# Antibody replacements against a Methanoculleus DUF504 domain-containing protein

Target sequence: MRTSHRLLLRLYHDPGYDFSRVEIEYVDRGAPGDRSTVQGDRVLALDAQYLEVDAGTHVASIPYHRVRRILYDGGTVWERGAPPAAGRGKPEGP

Starting antibody Fv: VH: QVQLQQPGAELVKPGASVKLSCKASGYTFDNQLIHWVKQRPGRGLEWIGRIATVNDRTAYNEKFKSKATLTVDKPSSTAYMALSSLTSADSAVYYCARVRYRGDEWDMYWGQGTTLTVSS VL: QAVVTQESALTTSPGETVTLTCRSSTGAVTTSQGPNWVQEKPDHLFTGLIGGTSNRIPGVPARFSGSLIGDKAALTITGGQTEDEAIYFCALIYDNHLVFGGGTKLTVL

Predicted complex (target, then binder):
Amino acid sequence: MRTSHRLLLRLYHDPGYDFSRVEIEYVDRGAPGDRSTVQGDRVLALDAQYLEVDAGTHVASIPYHRVRRILYDGGTVWERGAPPAAGRGKPEGP
Amino acid sequence: QVQLQQPGAELVKPGASVKLSCKASGYTFDNQLIHWVKQRPGRGLEWIGRIATVNDRTAYNEKFKSKATLTVDKPSSTAYMALSSLTSADSAVYYCARVRYRGDEWDMYWGQGTTLTVSS
Amino acid sequence: QAVVTQESALTTSPGETVTLTCRSSTGAVTTSQGPNWVQEKPDHLFTGLIGGTSNRIPGVPARFSGSLIGDKAALTITGGQTEDEAIYFCALIYDNHLVFGGGTKLTVL
Repeated sequence: MRTSHRLLLRLYHDPGYDFSRVEIEYVDRGAPGDRSTVQGDRVLALDAQYLEVDAGTHVASIPYHRVRRILYDGGTVWERGAPPAAGRGKPEGP
Repeated sequence: QVQLQQPGAELVKPGASVKLSCKASGYTFDNQLIHWVKQRPGRGLEWIGRIATVNDRTAYNEKFKSKATLTVDKPSSTAYMALSSLTSADSAVYYCARVRYRGDEWDMYWGQGTTLTVSS
Repeated sequence: QAVVTQESALTTSPGETVTLTCRSSTGAVTTSQGPNWVQEKPDHLFTGLIGGTSNRIPGVPARFSGSLIGDKAALTITGGQTEDEAIYFCALIYDNHLVFGGGTKLTVL
């Protein structure tokens, strides 16, 4: 299981977090900088292979390896290529 | 083969209600956004709204909020649009459509449309 | 209330390149508005052409391409054919809502 997928599952299921405060940045070919951001309240499902997103016109099935950054309350809590946050506590935000 | 099956025509009287169906076949009906679109001659396409099949969440065009109600029946793989308090302005062709992005590929399918005639 | 504007009609000839445009009343069209293009042929036959600004739907001929040009979304048909005579609609996203343009009637003479 990818670390991005594991973190998203924790943010979604742990009652200490509010998933509507999550933002997910992912690779999106054709978008500015080939990046797009989706709010946590647009996430339809966290499936085994895909993050399923309500992208407005369509369902986007985003493989977890395309996730570049996860934010909580506007602060980065995970980023591809960075060391994962330690322990079971909330990541430090701004 | 992916299809969105709609009845060809409906004839109803003013003041009545109607429930239009859109049955999916040829694919799994979970995690879809089903859109509904109205077409009248010379008026182009009007987006009515859409429904997410996984959690029944909807978004509506403000013009249609008091007119249309979108629902899904997952066991039958069918999306529905109920139209209330019908008038002659509701006579149109109504389409359902699905758009999906997976594996760097886009899919888009339109139903054949239901011609609704509201006549006394 | 956002309005999406398209040319009402365009005429082209077989083999020619034609570009259809899609303008937003709120400002420049962005990729985040997810410009979609659909083709309507006689008897209400709708075919999706382009999703997400420039992504050709599988099975759509390579002569169809989508882009942003200046402040507008664009559908370009390179080397148009007689069977491309149709009505072309664009759609843009505004938050959770989709708005269609009025459609462009393309005539191929």

The site spans target strand residues Leu44, Ala45, Tyr50, Glu52, Asp54, His58 to Ser61 and Pro63, loop residues Asp28 to Gly30, Asp47, Gly56 and Thr57, and helical Arg42 and Arg66. Antibody residues are marked VH or VL and numbered sequentially along each chain; unmarked residues are the target's.

All structures and binding changes here are computed, not measured. Each trial is compared with the parent sequence, the best design up to that point.

## Trial 1: VH Tyr101Lys

How is binding affected by this CDR-H3 replacement?

Prediction: Positively, and this becomes the parent sequence. Tyrosine packs against His58, whereas lysine forms a salt bridge with Asp28; both make backbone hydrogen bonds to Val59 and Ser61. VH Gly103 gains a backbone bond to Ser61, while VH Arg102 loses its bonds to Glu52 and Ser61, and VH Leu33 leaves Asp54. With so much shifting, the gain may not come from the new charge pair.

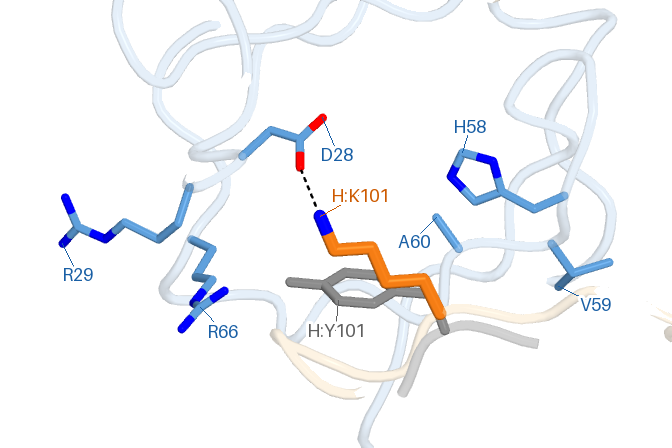
VH Tyr101Lys near Asp28, His58 and Val59, with the old side chain gray, the new one orange and target residues blue. In every panel, a dashed line is a polar contact in that particular model; some don't hold up in repeat predictions, and the text doesn't count them.

## Trial 2: VH Asn31Arg, VL Ile93Ala, VL Asn96Asp

What is the expected outcome of these three replacements?

Prediction: Likely improved binding, and all three are kept. Two asparagines that only graze the target become charged partners: VH Arg31 in CDR-H1 pairs with Asp47 and packs on Ala45, and VL Asp96 in CDR-L3 pairs with Arg42. VL position 93 touches Thr57 as either residue. Complementary charge may help, but no replacement is tested alone here.

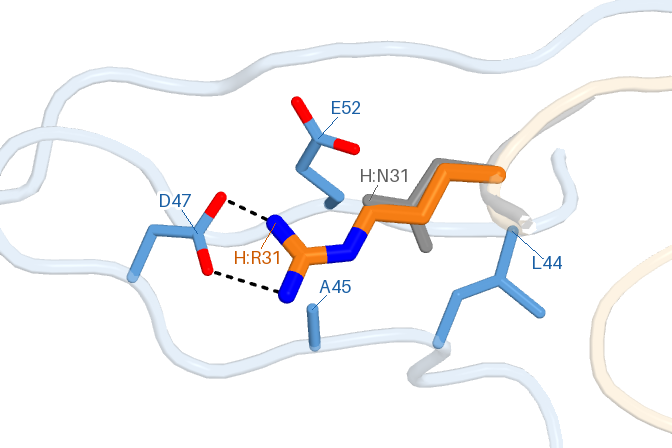
VH Asn31Arg beside Ala45, Asp47 and Glu52.

## Trial 3: VL Asp95Asn

Does this CDR-L3 replacement disrupt association?

Prediction: No, association is essentially unaffected, and the parent sequence stays. Both residues merely brush Gly56 and Thr57, so the charge probably has little to act on.

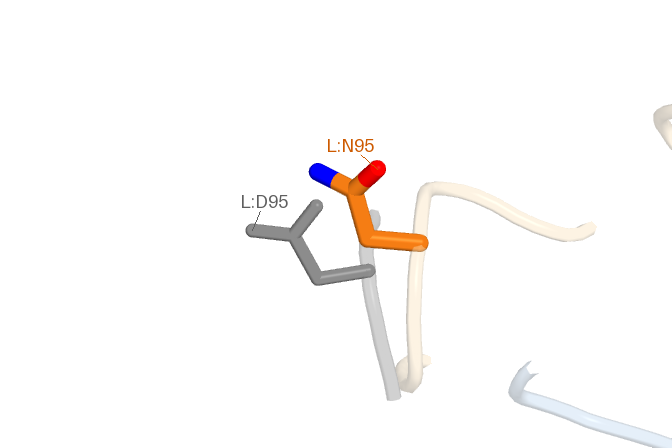
VL Asp95Asn, with no target residue near enough to draw.

## Trial 4: VH Gly103Ser

Which way does affinity move with this CDR-H3 replacement?

Prediction: It stays put, and glycine remains. Either residue bonds to Ser61 backbone to backbone, which needs no side chain.

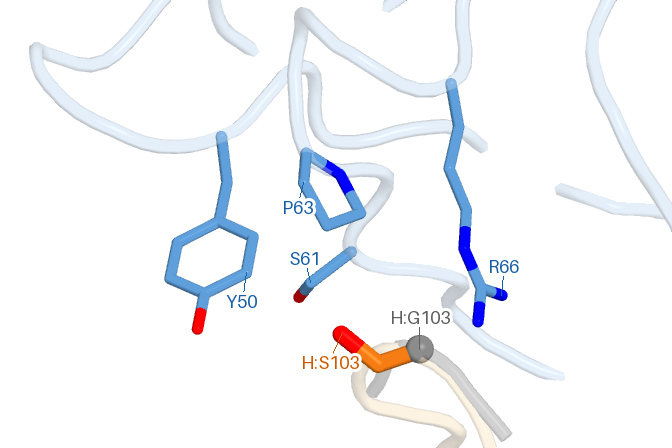
VH Gly103Ser near Tyr50, Ser61, Pro63 and Arg66.

## Trial 5: VH Val99Ile

How does binding respond to this CDR-H3 replacement?

Prediction: Positively, so isoleucine is carried forward. Like valine, it packs on His58 and bonds to the Val59 backbone. Elsewhere, VH Arg31 gains packing on Glu52 and VH Arg57 a salt bridge with Asp54. The benefit may be indirect, since the contacts at the replaced position are unchanged.

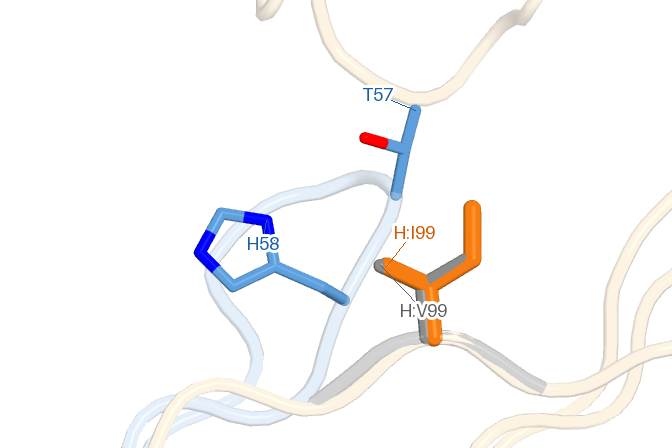
VH Val99Ile beside Thr57 and His58.

## Trial 6: VH Arg31Trp

What should we expect from tryptophan at this CDR-H1 position?

Prediction: Binding is likely comparable, and arginine stays. Tryptophan keeps the packing on Ala45 and Glu52 but cannot form the Asp47 salt bridge, which therefore seems dispensable.

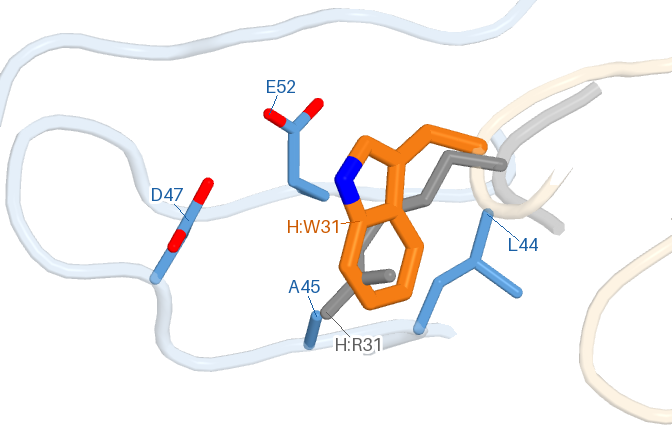
VH Arg31Trp near Ala45, Asp47 and Glu52.

## Trial 7: VH His35Thr, VH Arg50Lys, VH Val54Phe

Do these replacements disrupt association?

Prediction: Yes, association is weakened, and none is kept. VH His35 in CDR-H1 packs on Thr57 and hydrogen-bonds to its backbone; the shorter threonine makes no steady contact. In CDR-H2, VH Lys50 preserves arginine's bonds to Asp54 and Gly56 without its like-charge approach to Arg42, and VH Phe54 extends packing from Leu44 to Ala45. VL Thr31 also loses Gly30. Losing the hold on Thr57 is a plausible cause, though it is not isolated.

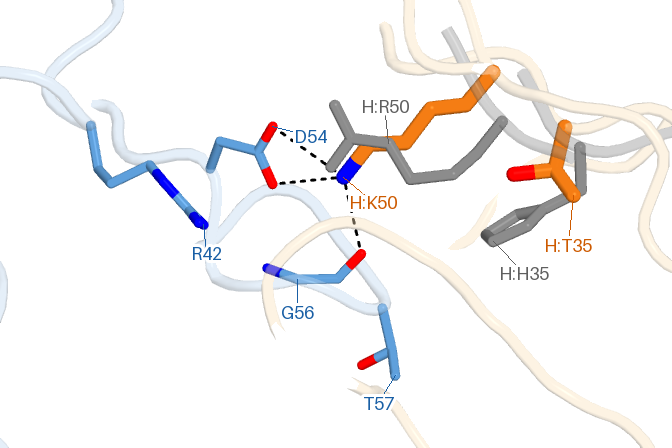
VH Arg50Lys and VH His35Thr with Arg42, Asp54, Gly56 and Thr57.

## Trial 8: VH Leu33Ile, VH Arg102Asn, VH Asp104Pro, VL Leu98Phe

In which direction does affinity move with these four?

Prediction: Downward, so the parent sequence stands. In CDR-H3, VH Pro104 gives up the salt bridge with Arg66, and VH Asn102 trades packing on Tyr50 and Ser61 for a hydrogen bond to Ser61. VH Ile33 adds Asp54 and Val59 to leucine's contacts with Thr57 and His58, while VL position 98 stays against Thr57. The lost charge pair, proline's rigidity or crowding at VH position 33 could each contribute.

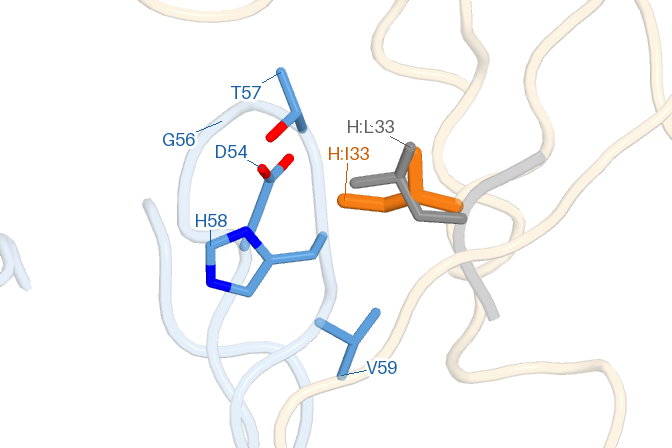
VH Leu33Ile among Asp54, Thr57, His58 and Val59.

## Trial 9: VH Lys101Leu

How is binding affected by leucine here?

Prediction: Hardly at all, and lysine is retained. Leucine exchanges the Asp28 salt bridge for packing on Ala60. The backbone bonds to Val59 and Ser61 persist and may matter more than the charge.

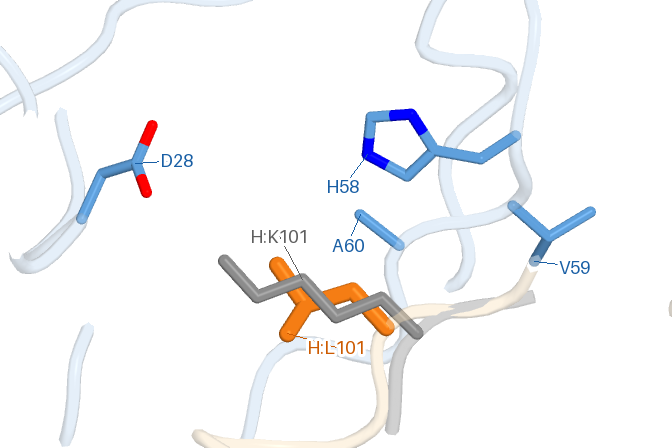
VH Lys101Leu near Asp28, Val59 and Ala60.

## Trial 10: VH Arg31Asn

What outcome is expected from restoring the starting residue?

Prediction: Likely comparable binding, leaving arginine in place. Asparagine loses both the Asp47 salt bridge and the packing on Ala45 and Glu52. That this costs so little suggests the gain in trial 2 owes more to the two VL replacements.

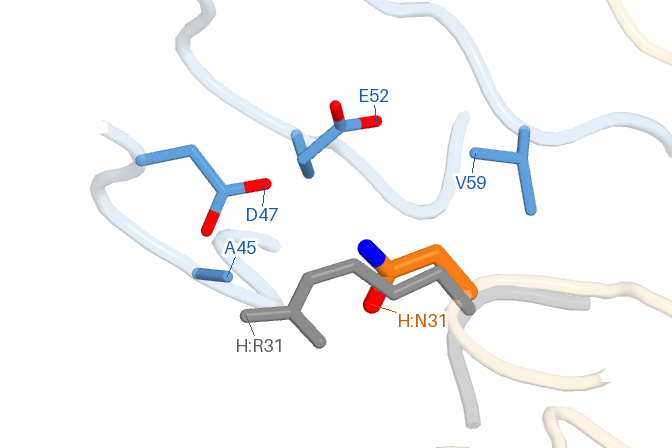
VH Arg31Asn near Ala45, Asp47, Glu52 and Val59.

## Trial 11: VH Arg100Val, VH Lys101Arg, VL Ala93Asp

Is association disrupted by this combination?

Prediction: Yes, and all three are dropped. VH Arg100 in CDR-H3 pairs with Glu52, packs on Val59 and hydrogen-bonds to Ser61, whereas valine scarcely reaches the target. VH Gly103 also loses its bond to Ser61. VH Arg101 keeps lysine's bonds and adds His58 packing, and VL Asp93 adds hydrogen bonds to Thr57 and His58. The loss of VH Arg100 may outweigh these additions, or the aspartate may be costly to bury; the trial cannot separate them.

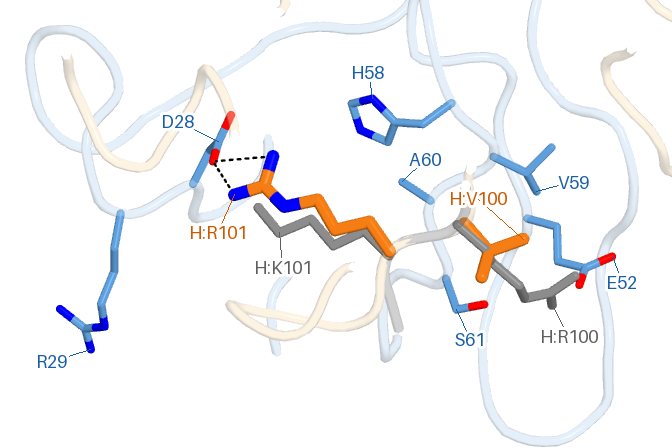
VH Lys101Arg and VH Arg100Val with Asp28, Glu52, His58, Val59 and Ser61.

## Trial 12: VH Asp30Thr, VH Val54Ala, VL Thr31Ala, VL His97Phe

Where does affinity go with these four replacements?

Prediction: Upward, and all four enter the parent sequence. VH position 30 has no steady contact before or after, VH position 54 still packs on Leu44, and VL position 97 still only skims Thr57. In CDR-L1, VL Ala31 gives up threonine's hydrogen bond and packing with Gly30. These contacts do not explain the gain.

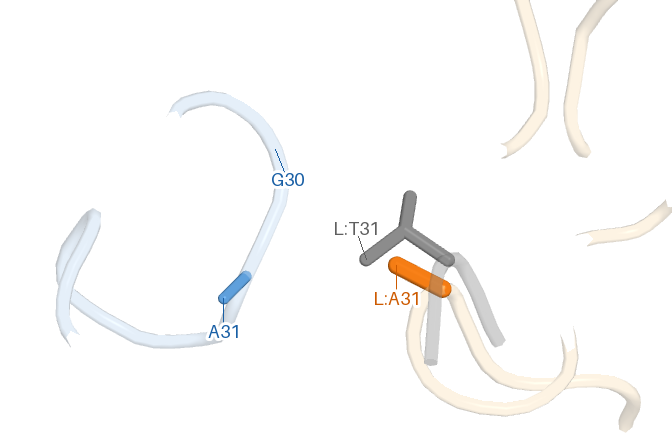
VL Thr31Ala beside the target's Gly30 and Ala31.

## Trial 13: VH Leu33Tyr

How is binding affected by tyrosine at this CDR-H1 position?

Prediction: Very negatively, so leucine stays. Leucine packs on Thr57 and His58; tyrosine also touches Gly56 and Val59 and hydrogen-bonds to Asp54. However, VH Ile99 loses its backbone bond to Val59, and VH Arg57 its packing on Arg42. The large ring probably wedges into a tight space and displaces its neighbors, so more contacts need not mean a better fit.

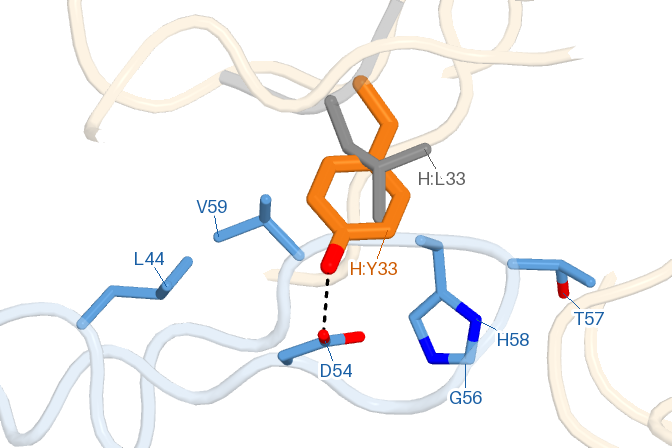
VH Leu33Tyr against Asp54, Gly56, Thr57, His58 and Val59.

## Trial 14: VH Lys101Tyr

What is the expected result of returning to tyrosine?

Prediction: Binding is likely comparable, and lysine remains. Tyrosine keeps the backbone bonds and packs on Ala60 instead of pairing with Asp28. VH Arg100 loses its contacts as VH Arg102 takes over Glu52. Lysine's advantage in trial 1 thus seems to depend on the surrounding sequence.

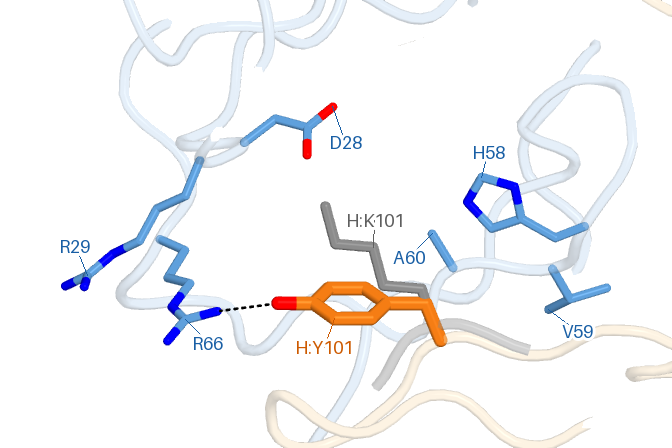
VH Lys101Tyr near Asp28, His58, Val59 and Ala60.

## Trial 15: VH Arg102Leu

Does this CDR-H3 replacement disrupt association?

Prediction: No, association is about the same, and arginine stays. Leucine loses Ser61 but still packs on Tyr50, suggesting that a nonpolar side chain serves as well as arginine's long stem.

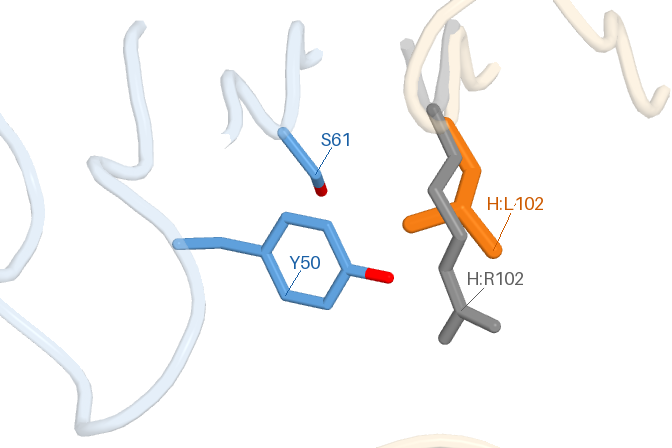
VH Arg102Leu beside Tyr50 and Ser61.

## Trial 16: VH Ile99Asp

Which way does affinity move with aspartate here?

Prediction: Nowhere much, and isoleucine is retained. Aspartate preserves the His58 packing and the Val59 backbone bond. Tolerance of a charge argues against simple hydrophobicity as the reason for the gain in trial 5.

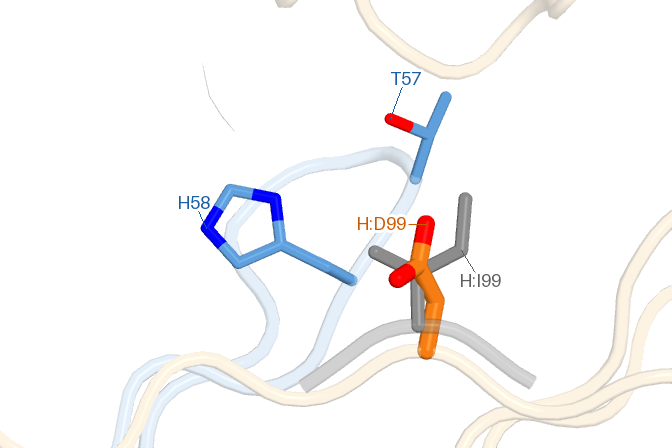
VH Ile99Asp beside Thr57 and His58.

## The final design

The best design is that of trial 12, combining the replacements from trials 1, 2, 5 and 12. It is predicted to bind far better than the start, through a confidently modelled interface.

Final sequence: VH: QVQLQQPGAELVKPGASVKLSCKASGYTFTRQLIHWVKQRPGRGLEWIGRIATANDRTAYNEKFKSKATLTVDKPSSTAYMALSSLTSADSAVYYCARIRKRGDEWDMYWGQGTTLTVSS VL: QAVVTQESALTTSPGETVTLTCRSSTGAVTASQGPNWVQEKPDHLFTGLIGGTSNRIPGVPARFSGSLIGDKAALTITGGQTEDEAIYFCALAYDDFLVFGGGTKLTVL

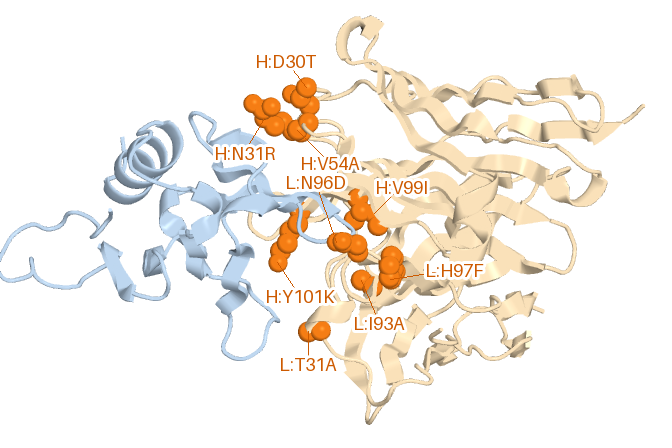
The final complex, with the target pale blue, the antibody pale orange and side chains that differ from the start as orange spheres.

## What this target wants

The predictions favor a CDR-H3 whose backbone, at VH positions 99, 101 and 103, bonds to Val59 and Ser61. Side chains there have latitude, as do those at VH positions 31 and 102. Around Thr57 and His58, the favored packing comes from VH Leu33, His35, Ile99 and Trp106, with VL Ala93 and Leu98.

The favored designs also match the site's charges: VH Arg50 and Arg57 face Asp54, VH Arg100 faces Glu52, VH Asp104 faces Arg66, and VL Asp96 faces Arg42. None of these pairs is tested alone, and the bridges to Asp28 and Asp47 appear optional.

Above all, the predictions argue against a bulky tyrosine at VH position 33. They also suggest caution in replacing VH His35, Arg100 or Asp104, although each is lost only alongside other replacements.